# Substitutions in a minibinder against MoaD

The target is the bacterial molybdenum cofactor biosynthesis protein MoaD.

Target sequence: MVVSISFNGLQRKVTSRDQIQVSVSQRTRVTDVLKYIRECYPDIPINKEAVIVMINSELSNLEQVLKENDQICFMPHIGGG

Starting binder: MSASELKEEVVRQLREIIRLLQEGGLDEELARVFERGEDKIAEEDSEASLRYYRRVFRVMLEYLREEARRQQ

Here is the predicted structure of the unmutated complex.
């Protein structure tokens, strides 16, 4: 199944993209996608201990199991006023 | 701490985040996202998910309280 990750702020600067699509298996969780993103973009400014996760513009969490066509957003680092 | 007590703490954190976002005029659109999230958290049974919310909400509250203080 395919999910998308939207990048904004400093994330977009690191990735040079507004979004990417990732092919994942059933039972994949947000935390698994975050691990993959950090492996692909080691300099991405996402602190897994403090990142607020949104899926389809709604509050979510790292343990959420993903669905086909979910759109994931990791909020920019807090304090970036 | 029991799962019920953890959820109560997370709900209190969420409501304070909403208040600071709205009262400070910092981000009303984001406040609406958190408002819609209240029902999701109230129905949350996973301790791991609740600990995630508590962790990230603590960090966000520290930031928002500092911003509110600077506006005084």
């Amino acid at each position: 199944m395919v999910v998308s990750i939207s990048f904004n702020g400093l994330q977009r600067k690191v990735t040079s993209r507004d979004q990417i699509q990732v092919s994942v298996s059933q039972r994949t969780r947000v935390t698994d996608v975050l691990k993959y993103i950090r492996e692909c973009y080691p300099d991405i400014p996402i602190n897994k201990e403090a990142v607020i996760v949104m899926i389809n513009s709604e509050l979510s969490n790292l343990e959420q199991v993903l669905k086909e066509n979910d759109q994931i957003c990791f909020m920019p680092h807090i304090g970036g006023g | 701490m029991s799962a019920s007590e953890l959820k109560e703490e997370v709900v209190r954190q969420l409501r304070e985040i909403i208040r600071l976002l709205q009262e400070g005029g910092l981000d009303e659109e984001l406040a609406r996202v958190f408002e819609r999230g209240e029902d999701k958290i109230a129905e949350e049974d996973s301790e791991a998910s609740l600990r995630y919310y508590r962790r990230v909400f603590r960090v966000m509250l520290e930031y928002l309280r500092e911003e509110a203080r600077r506006q005084q």

All structures and effects on binding here are computer predictions, not measurements.

## p.Gly37Leu, p.Tyr53Gln and p.Arg55Lys

What happens when binder helix 2 gains a leucine and two helix 3 side chains shrink?

Prediction: The effect is negative, so the starting binder remains the baseline. Gln53 loses tyrosine's hydrogen bond to target Asn61, and Lys55 loses arginine's salt bridge and backbone hydrogen bond with target Glu49. Leu37 meets target Ile52 and Met75 as the binder shifts.

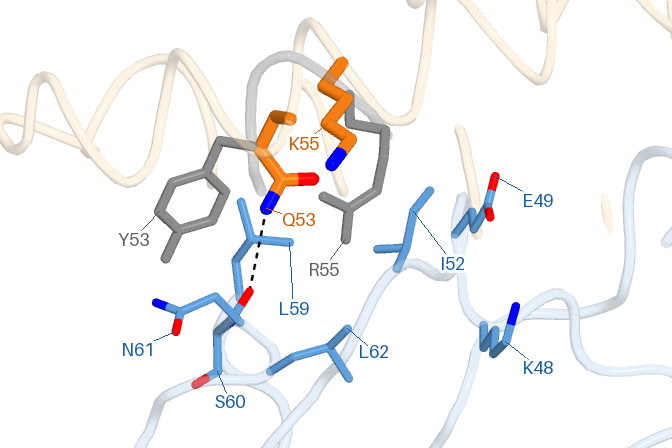
p.Tyr53Gln and p.Arg55Lys near target Glu49, Leu59 and Asn61, with old side chains gray, new ones orange and target residues blue. Each close-up shows one of several predicted models, with close polar atoms joined by dashes; a bond that most other predictions lack is treated as absent in the text.

## p.Ala48Leu and p.Val56Ala

How does helix 3 respond to more bulk at position 48 and less at 56?

Prediction: The effect is positive, and this mutant becomes the baseline. Leu48 gives up alanine's contact with target Glu63. Ala56 still touches target Ala50 but leaves target Ile52, which binder Phe57 now reaches. A smaller residue may let the helix settle more snugly.

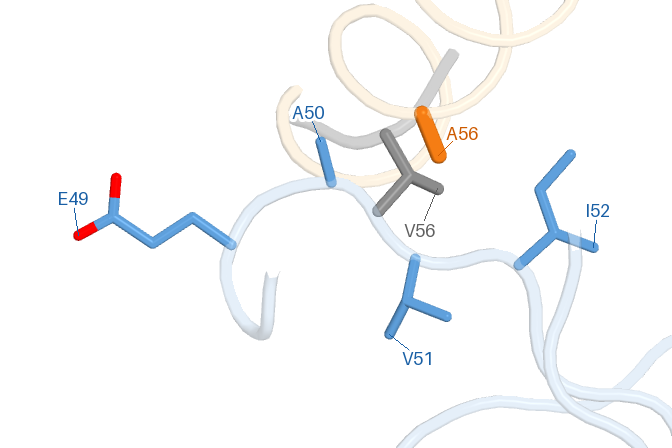
p.Val56Ala beside target Ala50 and Ile52.

## p.Leu30Ser, p.Tyr52Phe and p.Phe57Leu

What follows from trimming three side chains across helices 2 and 3?

Prediction: A strongly negative effect leaves the baseline unchanged. The mutant cannot be placed reliably. It removes the leucine resting on target Met75, the ring against target Ile52 and the hydroxyl that presumably bonded to the backbone of target Val51.

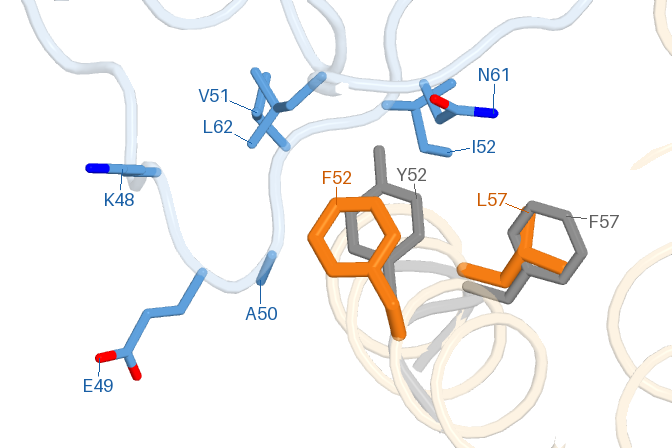
p.Tyr52Phe and p.Phe57Leu, overlaid on the baseline pose, near target Val51, Ile52 and Asn61.

## p.Leu30Ile, p.Phe34Leu and p.Met60Ile

Are these hydrophobic interface residues interchangeable?

Prediction: The effect is strongly negative, and the substitutions are dropped. Ile30 loses target Met54 and Ile60 loses target Pro76, while Leu34 still meets target Ile52. Shape appears to matter alongside hydrophobicity.

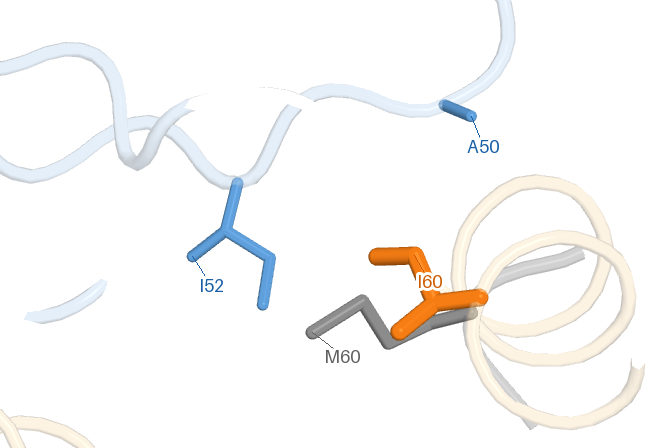
p.Met60Ile near target Ala50 and Ile52, with the old binder overlaid on the new pose.

## p.Ser49Ile and p.Tyr53Phe

What if helix 3 has two fewer hydroxyl groups?

Prediction: The baseline stays, as the effect is strongly negative. No dependable pose emerges. In the baseline, binder Ser49 has no stable partner and binder Tyr53 simply rests on target Leu59, so the contacts do not explain the result.

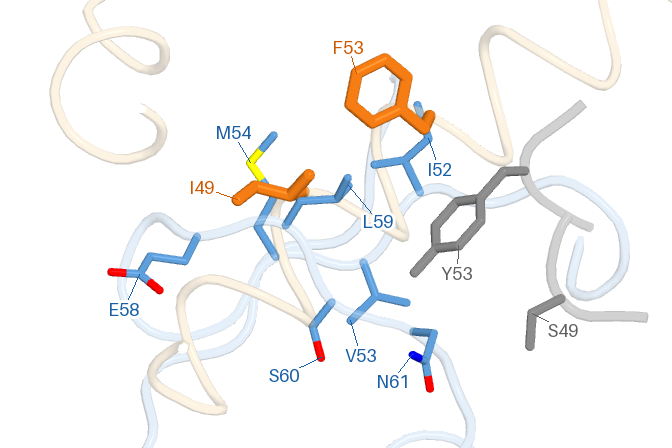
p.Ser49Ile and p.Tyr53Phe, overlaid on the baseline pose, near target Leu59, Ser60 and Asn61.

## p.Ala56Ser and p.Val59Ser

How do serines fare in the middle of helix 3?

Prediction: Their effect is negative, and neither is kept. Ser56 touches target Ala50 as alanine does, but Ser59 only grazes target Ala50 and Pro76, where valine packs. These nonpolar partners probably offer little compensation for stripping water from a hydroxyl.

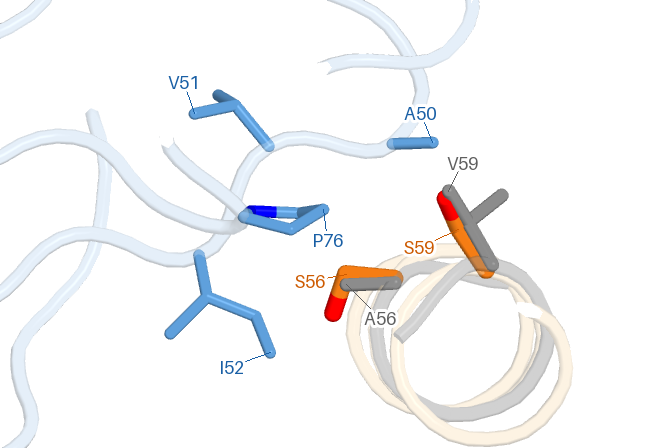
p.Ala56Ser and p.Val59Ser beside target Ala50 and Pro76.

## p.Arg36His and p.Tyr53Gln

What does glutamine at 53 do when paired with a histidine in helix 2?

Prediction: This pair has a strongly negative effect and is discarded. His36 lacks arginine's hydrogen bond to the backbone of target Ser57, perhaps for want of reach. Gln53 trades packing against target Leu59 for a backbone hydrogen bond at target Ser60.

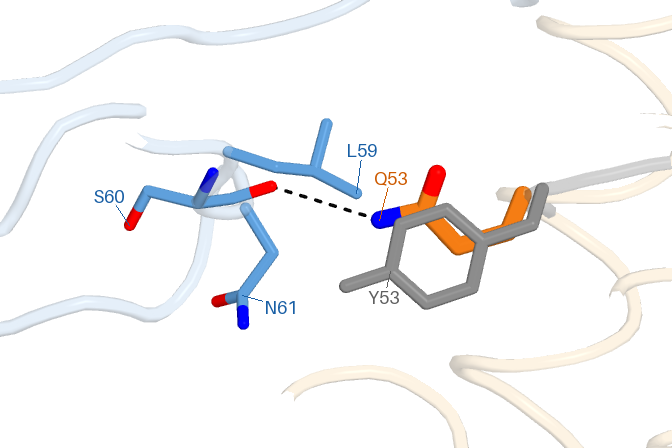
p.Tyr53Gln beside target Leu59, Ser60 and Asn61.

## p.Arg55Tyr and p.Ala56Gln

What comes of placing a ring and an amide side by side in helix 3?

Prediction: The effect is strongly negative, so the baseline holds. Tyr55 leans on target Glu49 without arginine's backbone hydrogen bond. Gln56 bonds to the backbone of target Val51, yet packing on target Val51, Ser57 and Leu59 is lost elsewhere, possibly through crowding.

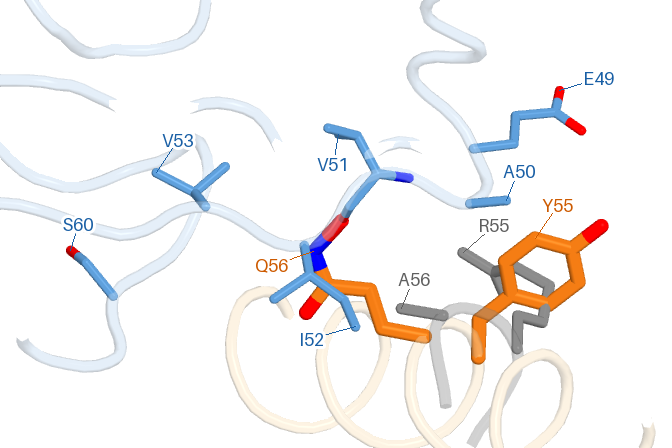
p.Arg55Tyr and p.Ala56Gln near target Glu49, Ala50 and Val51.

## p.Arg36Asn and p.Ala56Phe

How does a shorter side chain in helix 2 combine with a larger one in helix 3?

Prediction: The combination is strongly negative and is set aside. Its placement is uncertain. Phenylalanine may not fit where alanine meets target Ala50, and asparagine may fall short of arginine's partner, target Ser57.

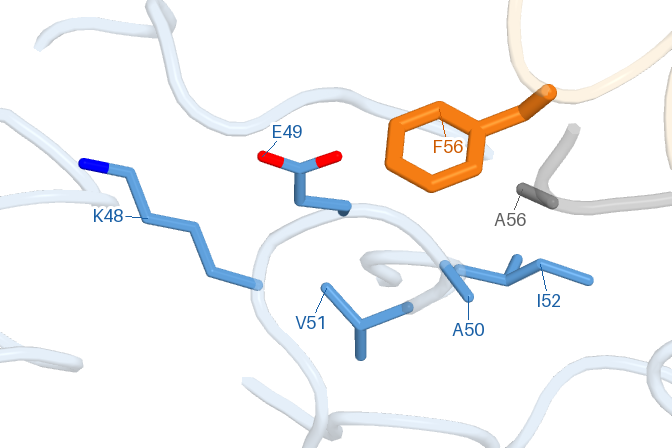
p.Ala56Phe with target Ala50, Val51 and Ile52.

## p.Val33Gln, p.Phe57Val and p.Arg70Gln

What if position 33 in helix 2 turns polar, while in helix 3 position 57 shrinks and 70 becomes neutral?

Prediction: A negative effect keeps the baseline in place. Gln33 retains target Ser57 but loses target Met54 and Glu58, and Val57 scarcely reaches target Ile52. Reduced packing is the likely cause, since neither residue at 70 steadily contacts the target.

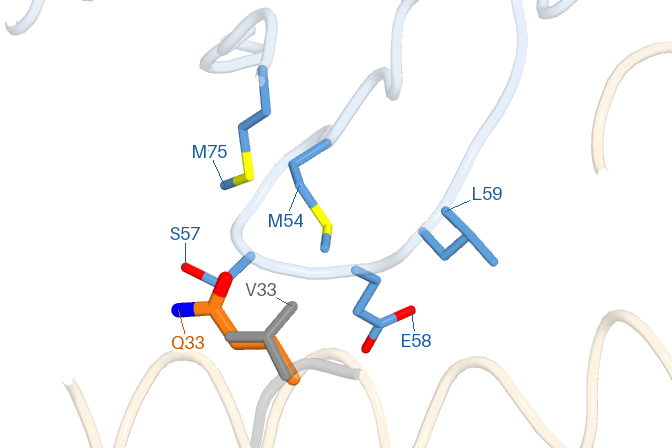
p.Val33Gln near target Met54, Ser57 and Glu58.

## p.Leu48Arg, p.Tyr52His and p.Tyr63Glu

How does a more polar helix 3 fare?

Prediction: The effect is positive, and all three substitutions enter the baseline. His52 keeps tyrosine's hydrogen bond to the backbone of target Val51 and also bonds to that of target Glu49. Its ring can both donate and accept hydrogen bonds, which may suit this loop. Arg48 only brushes target Glu63, while the binder's own Glu63 keeps target Ile78 but loses target Pro76. Elsewhere, binder Lys40 and Glu44 gain hydrogen bonds to target Gln64 and Asn61, respectively. No single substitution can take the credit.

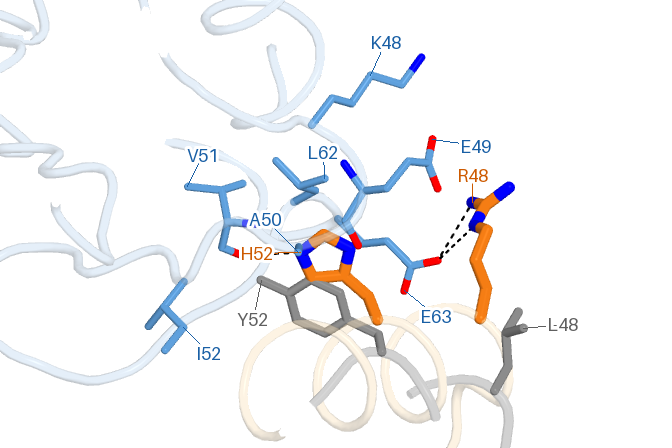
p.Leu48Arg and p.Tyr52His near target Glu49, Val51 and Glu63.

## p.Lys40Glu and p.Arg55Lys

What results from reversing a charge in helix 2 while conserving one in helix 3?

Prediction: The effect is strongly negative, and neither change carries forward. Glu40 loses lysine's hydrogen bond to target Gln64 and may be repelled by this acidic loop. Lys55 preserves the salt bridge with target Glu49 but not the bond to its backbone.

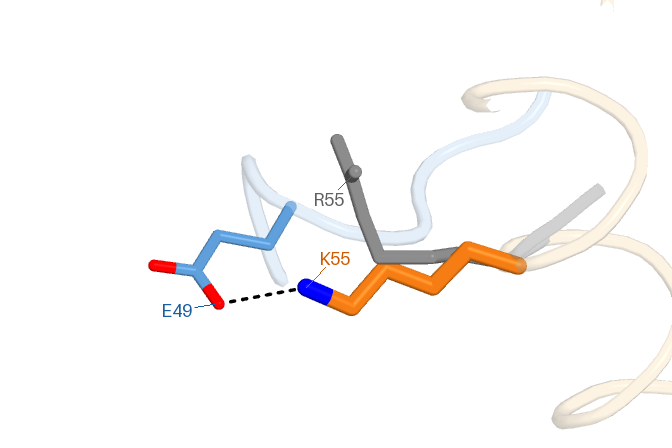
p.Arg55Lys beside target Glu49.

## p.Gly37Leu, p.Glu44Asn and p.Glu63Pro

What do a leucine in helix 2, an asparagine in the following loop and a proline in helix 3 do together?

Prediction: Their effect is strongly negative, and the baseline stands. Asn44 loses the hydrogen bond to target Asn61. Pro63 touches target Gly79 instead of Ile78 and may distort its helix. Leu37 presses on target Met54 and Leu59. Both mutants containing it shift the pose, suggesting that space there is tight.

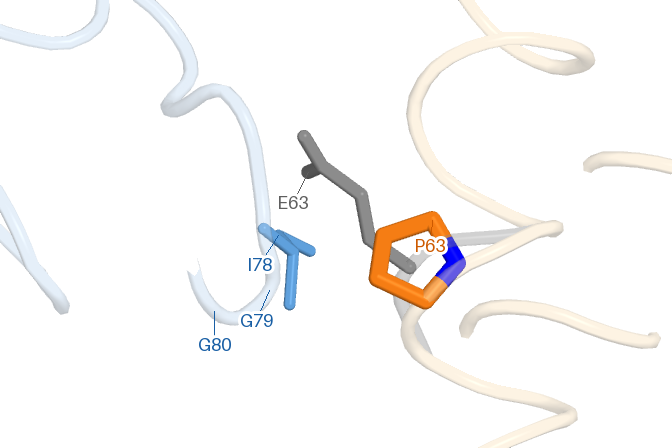
p.Glu63Pro near target Ile78, Gly79 and Gly80, with the old binder overlaid on the new pose.

## p.Glu44Ser and p.His52Ile

What if loop position 44 shortens and helix position 52 becomes aliphatic?

Prediction: This mutant is dropped for a strongly negative effect. Neither new residue holds a steady contact. Ser44 loses target Asn61, and the isoleucine side chain cannot hydrogen-bond to the backbone of target Glu49 or Val51.

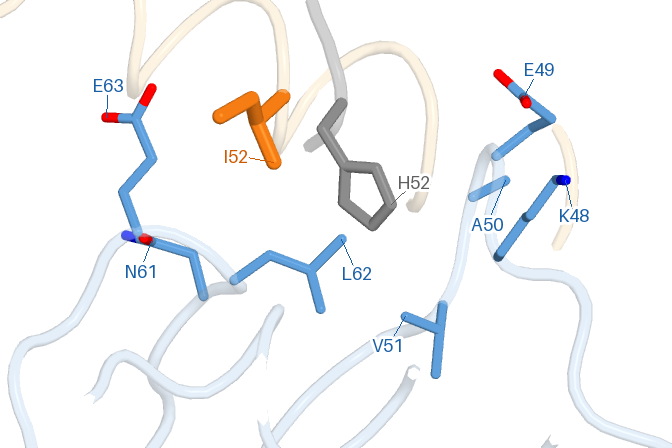
p.His52Ile near target Glu49, Ala50 and Val51.

## p.Phe34Lys and p.Ile41Leu

How does helix 2 respond to a new charge and a change in branching?

Prediction: With a strongly negative effect, the baseline is retained. No trustworthy pose is found. Both original residues touch target Leu59, and binder Phe34 also covers target Ile52. Burying lysine's charge against this hydrophobic patch is probably costly.

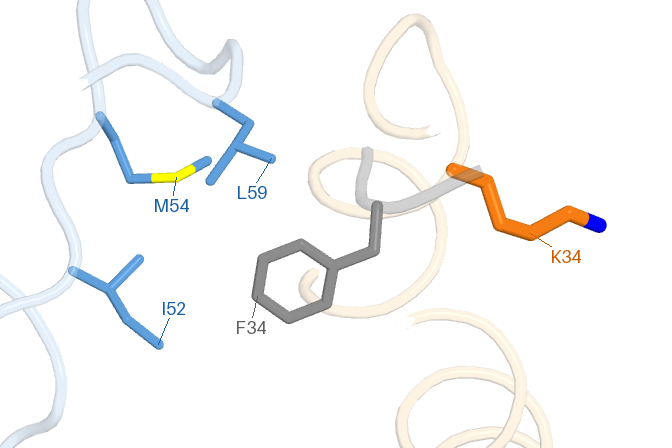
p.Phe34Lys, overlaid on the baseline pose, near target Ile52, Met54 and Leu59.

## p.Val33Glu, p.Ser49Asn and p.His52Leu

What about an acid in helix 2, with an amide and a leucine early in helix 3?

Prediction: The effect is strongly negative, and none is adopted. Glu33 still meets target Met54, but Asn49 loses serine's hydrogen bond to target Glu63. Leu52 forfeits the backbone bonds to target Glu49 and Val51, again suggesting that position 52 needs a polar group.

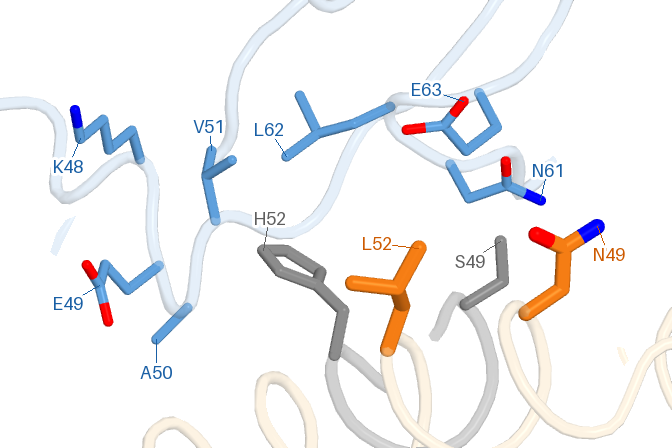
p.Ser49Asn and p.His52Leu near target Glu49, Val51 and Glu63.

## p.Leu26Tyr and p.Met60Leu

What happens with a tyrosine in a binder loop and a leucine in helix 3?

Prediction: A positive effect makes this mutant the baseline. Where methionine touches target Ile52, Leu60 also reaches target Met75 and Ile78, and binder Phe34 gains target Met75 too. Tyr26 has no stable target partner, so fuller packing around Leu60 is the likelier explanation, although neither change is tested alone.

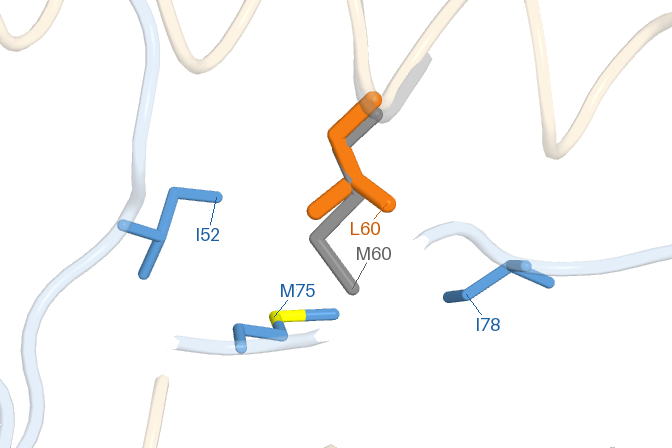
p.Met60Leu among target Ile52, Met75 and Ile78.

## p.Leu30Arg, p.Arg55Tyr and p.Leu64Phe

How do an arginine in helix 2 and two new rings in helix 3 fare?

Prediction: The effect is strongly negative, leaving the baseline as it is. Arg30 gains a hydrogen bond to the backbone of target Pro76, and Phe64 keeps leucine's contact with target Ile78. However, Tyr55 gives up the salt bridge and backbone bond with target Glu49, and binder Arg36 loses its salt bridge with target Glu58. These losses seem to outweigh the gain.

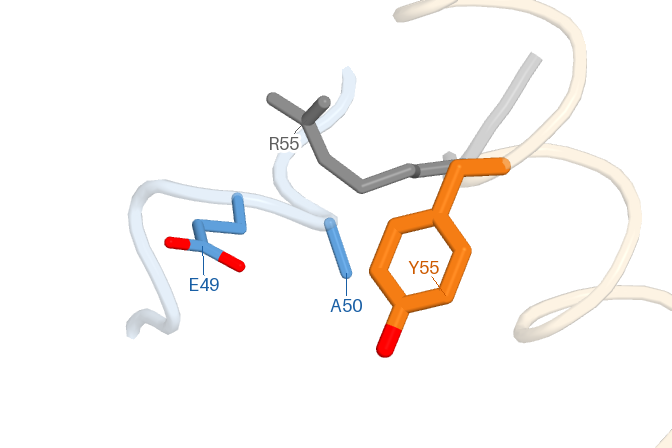
p.Arg55Tyr beside target Glu49 and Ala50.

## The resulting design and what MoaD favors

The best design overall is: MSASELKEEVVRQLREIIRLLQEGGYDEELARVFERGEDKIAEEDSERSLRHYRRAFRVLLEELREEARRQQ

It carries p.Leu26Tyr, p.Ala48Arg, p.Tyr52His, p.Val56Ala, p.Met60Leu and p.Tyr63Glu. Relative to the start, their combined predicted effect is strongly positive, and the modelled interface is confident.

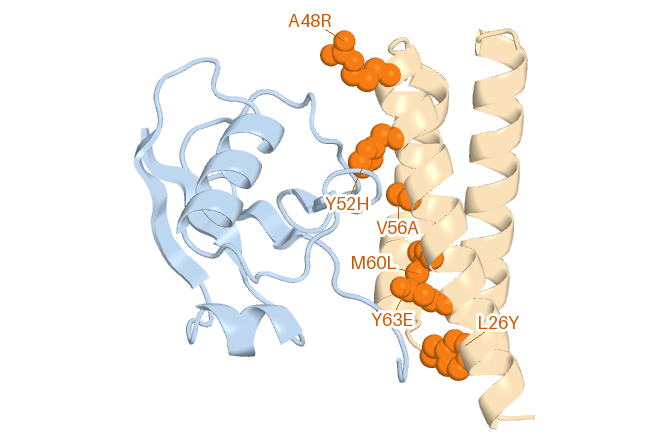
The whole final complex, with the target pale blue, the binder pale orange and side chains that differ from the start as orange spheres.

Because every mutant combines substitutions, preferences at single positions are inferences. The predictions favor a hydrophobic center, with binder Val33, Phe34, Ile41, Phe57, Leu60 and Leu64 covering target Ile52, Met54, Leu59, Met75 and Ile78. Small residues appear to let this surface fit: glycine at binder position 37, and alanine at 56 facing target Ala50.

Around that center, they favor side chains that hydrogen-bond to the target's loops, especially the backbone. Binder His52 and Arg55 engage the target stretch from Glu49 to Val51, binder Arg36 engages target Ser57 and Glu58, and binder Tyr53 bonds to target Ser60 and Asn61. Both arginines also form salt bridges. Binder Glu44 and Ser49 add bonds to target Asn61 and Glu63, respectively.

In the binder, the predictions argue against bulk at 37 or 56, charge at 34, an acid at 40, proline at 63, a nonpolar side chain at 52, and replacing Arg36, Tyr53 or Arg55.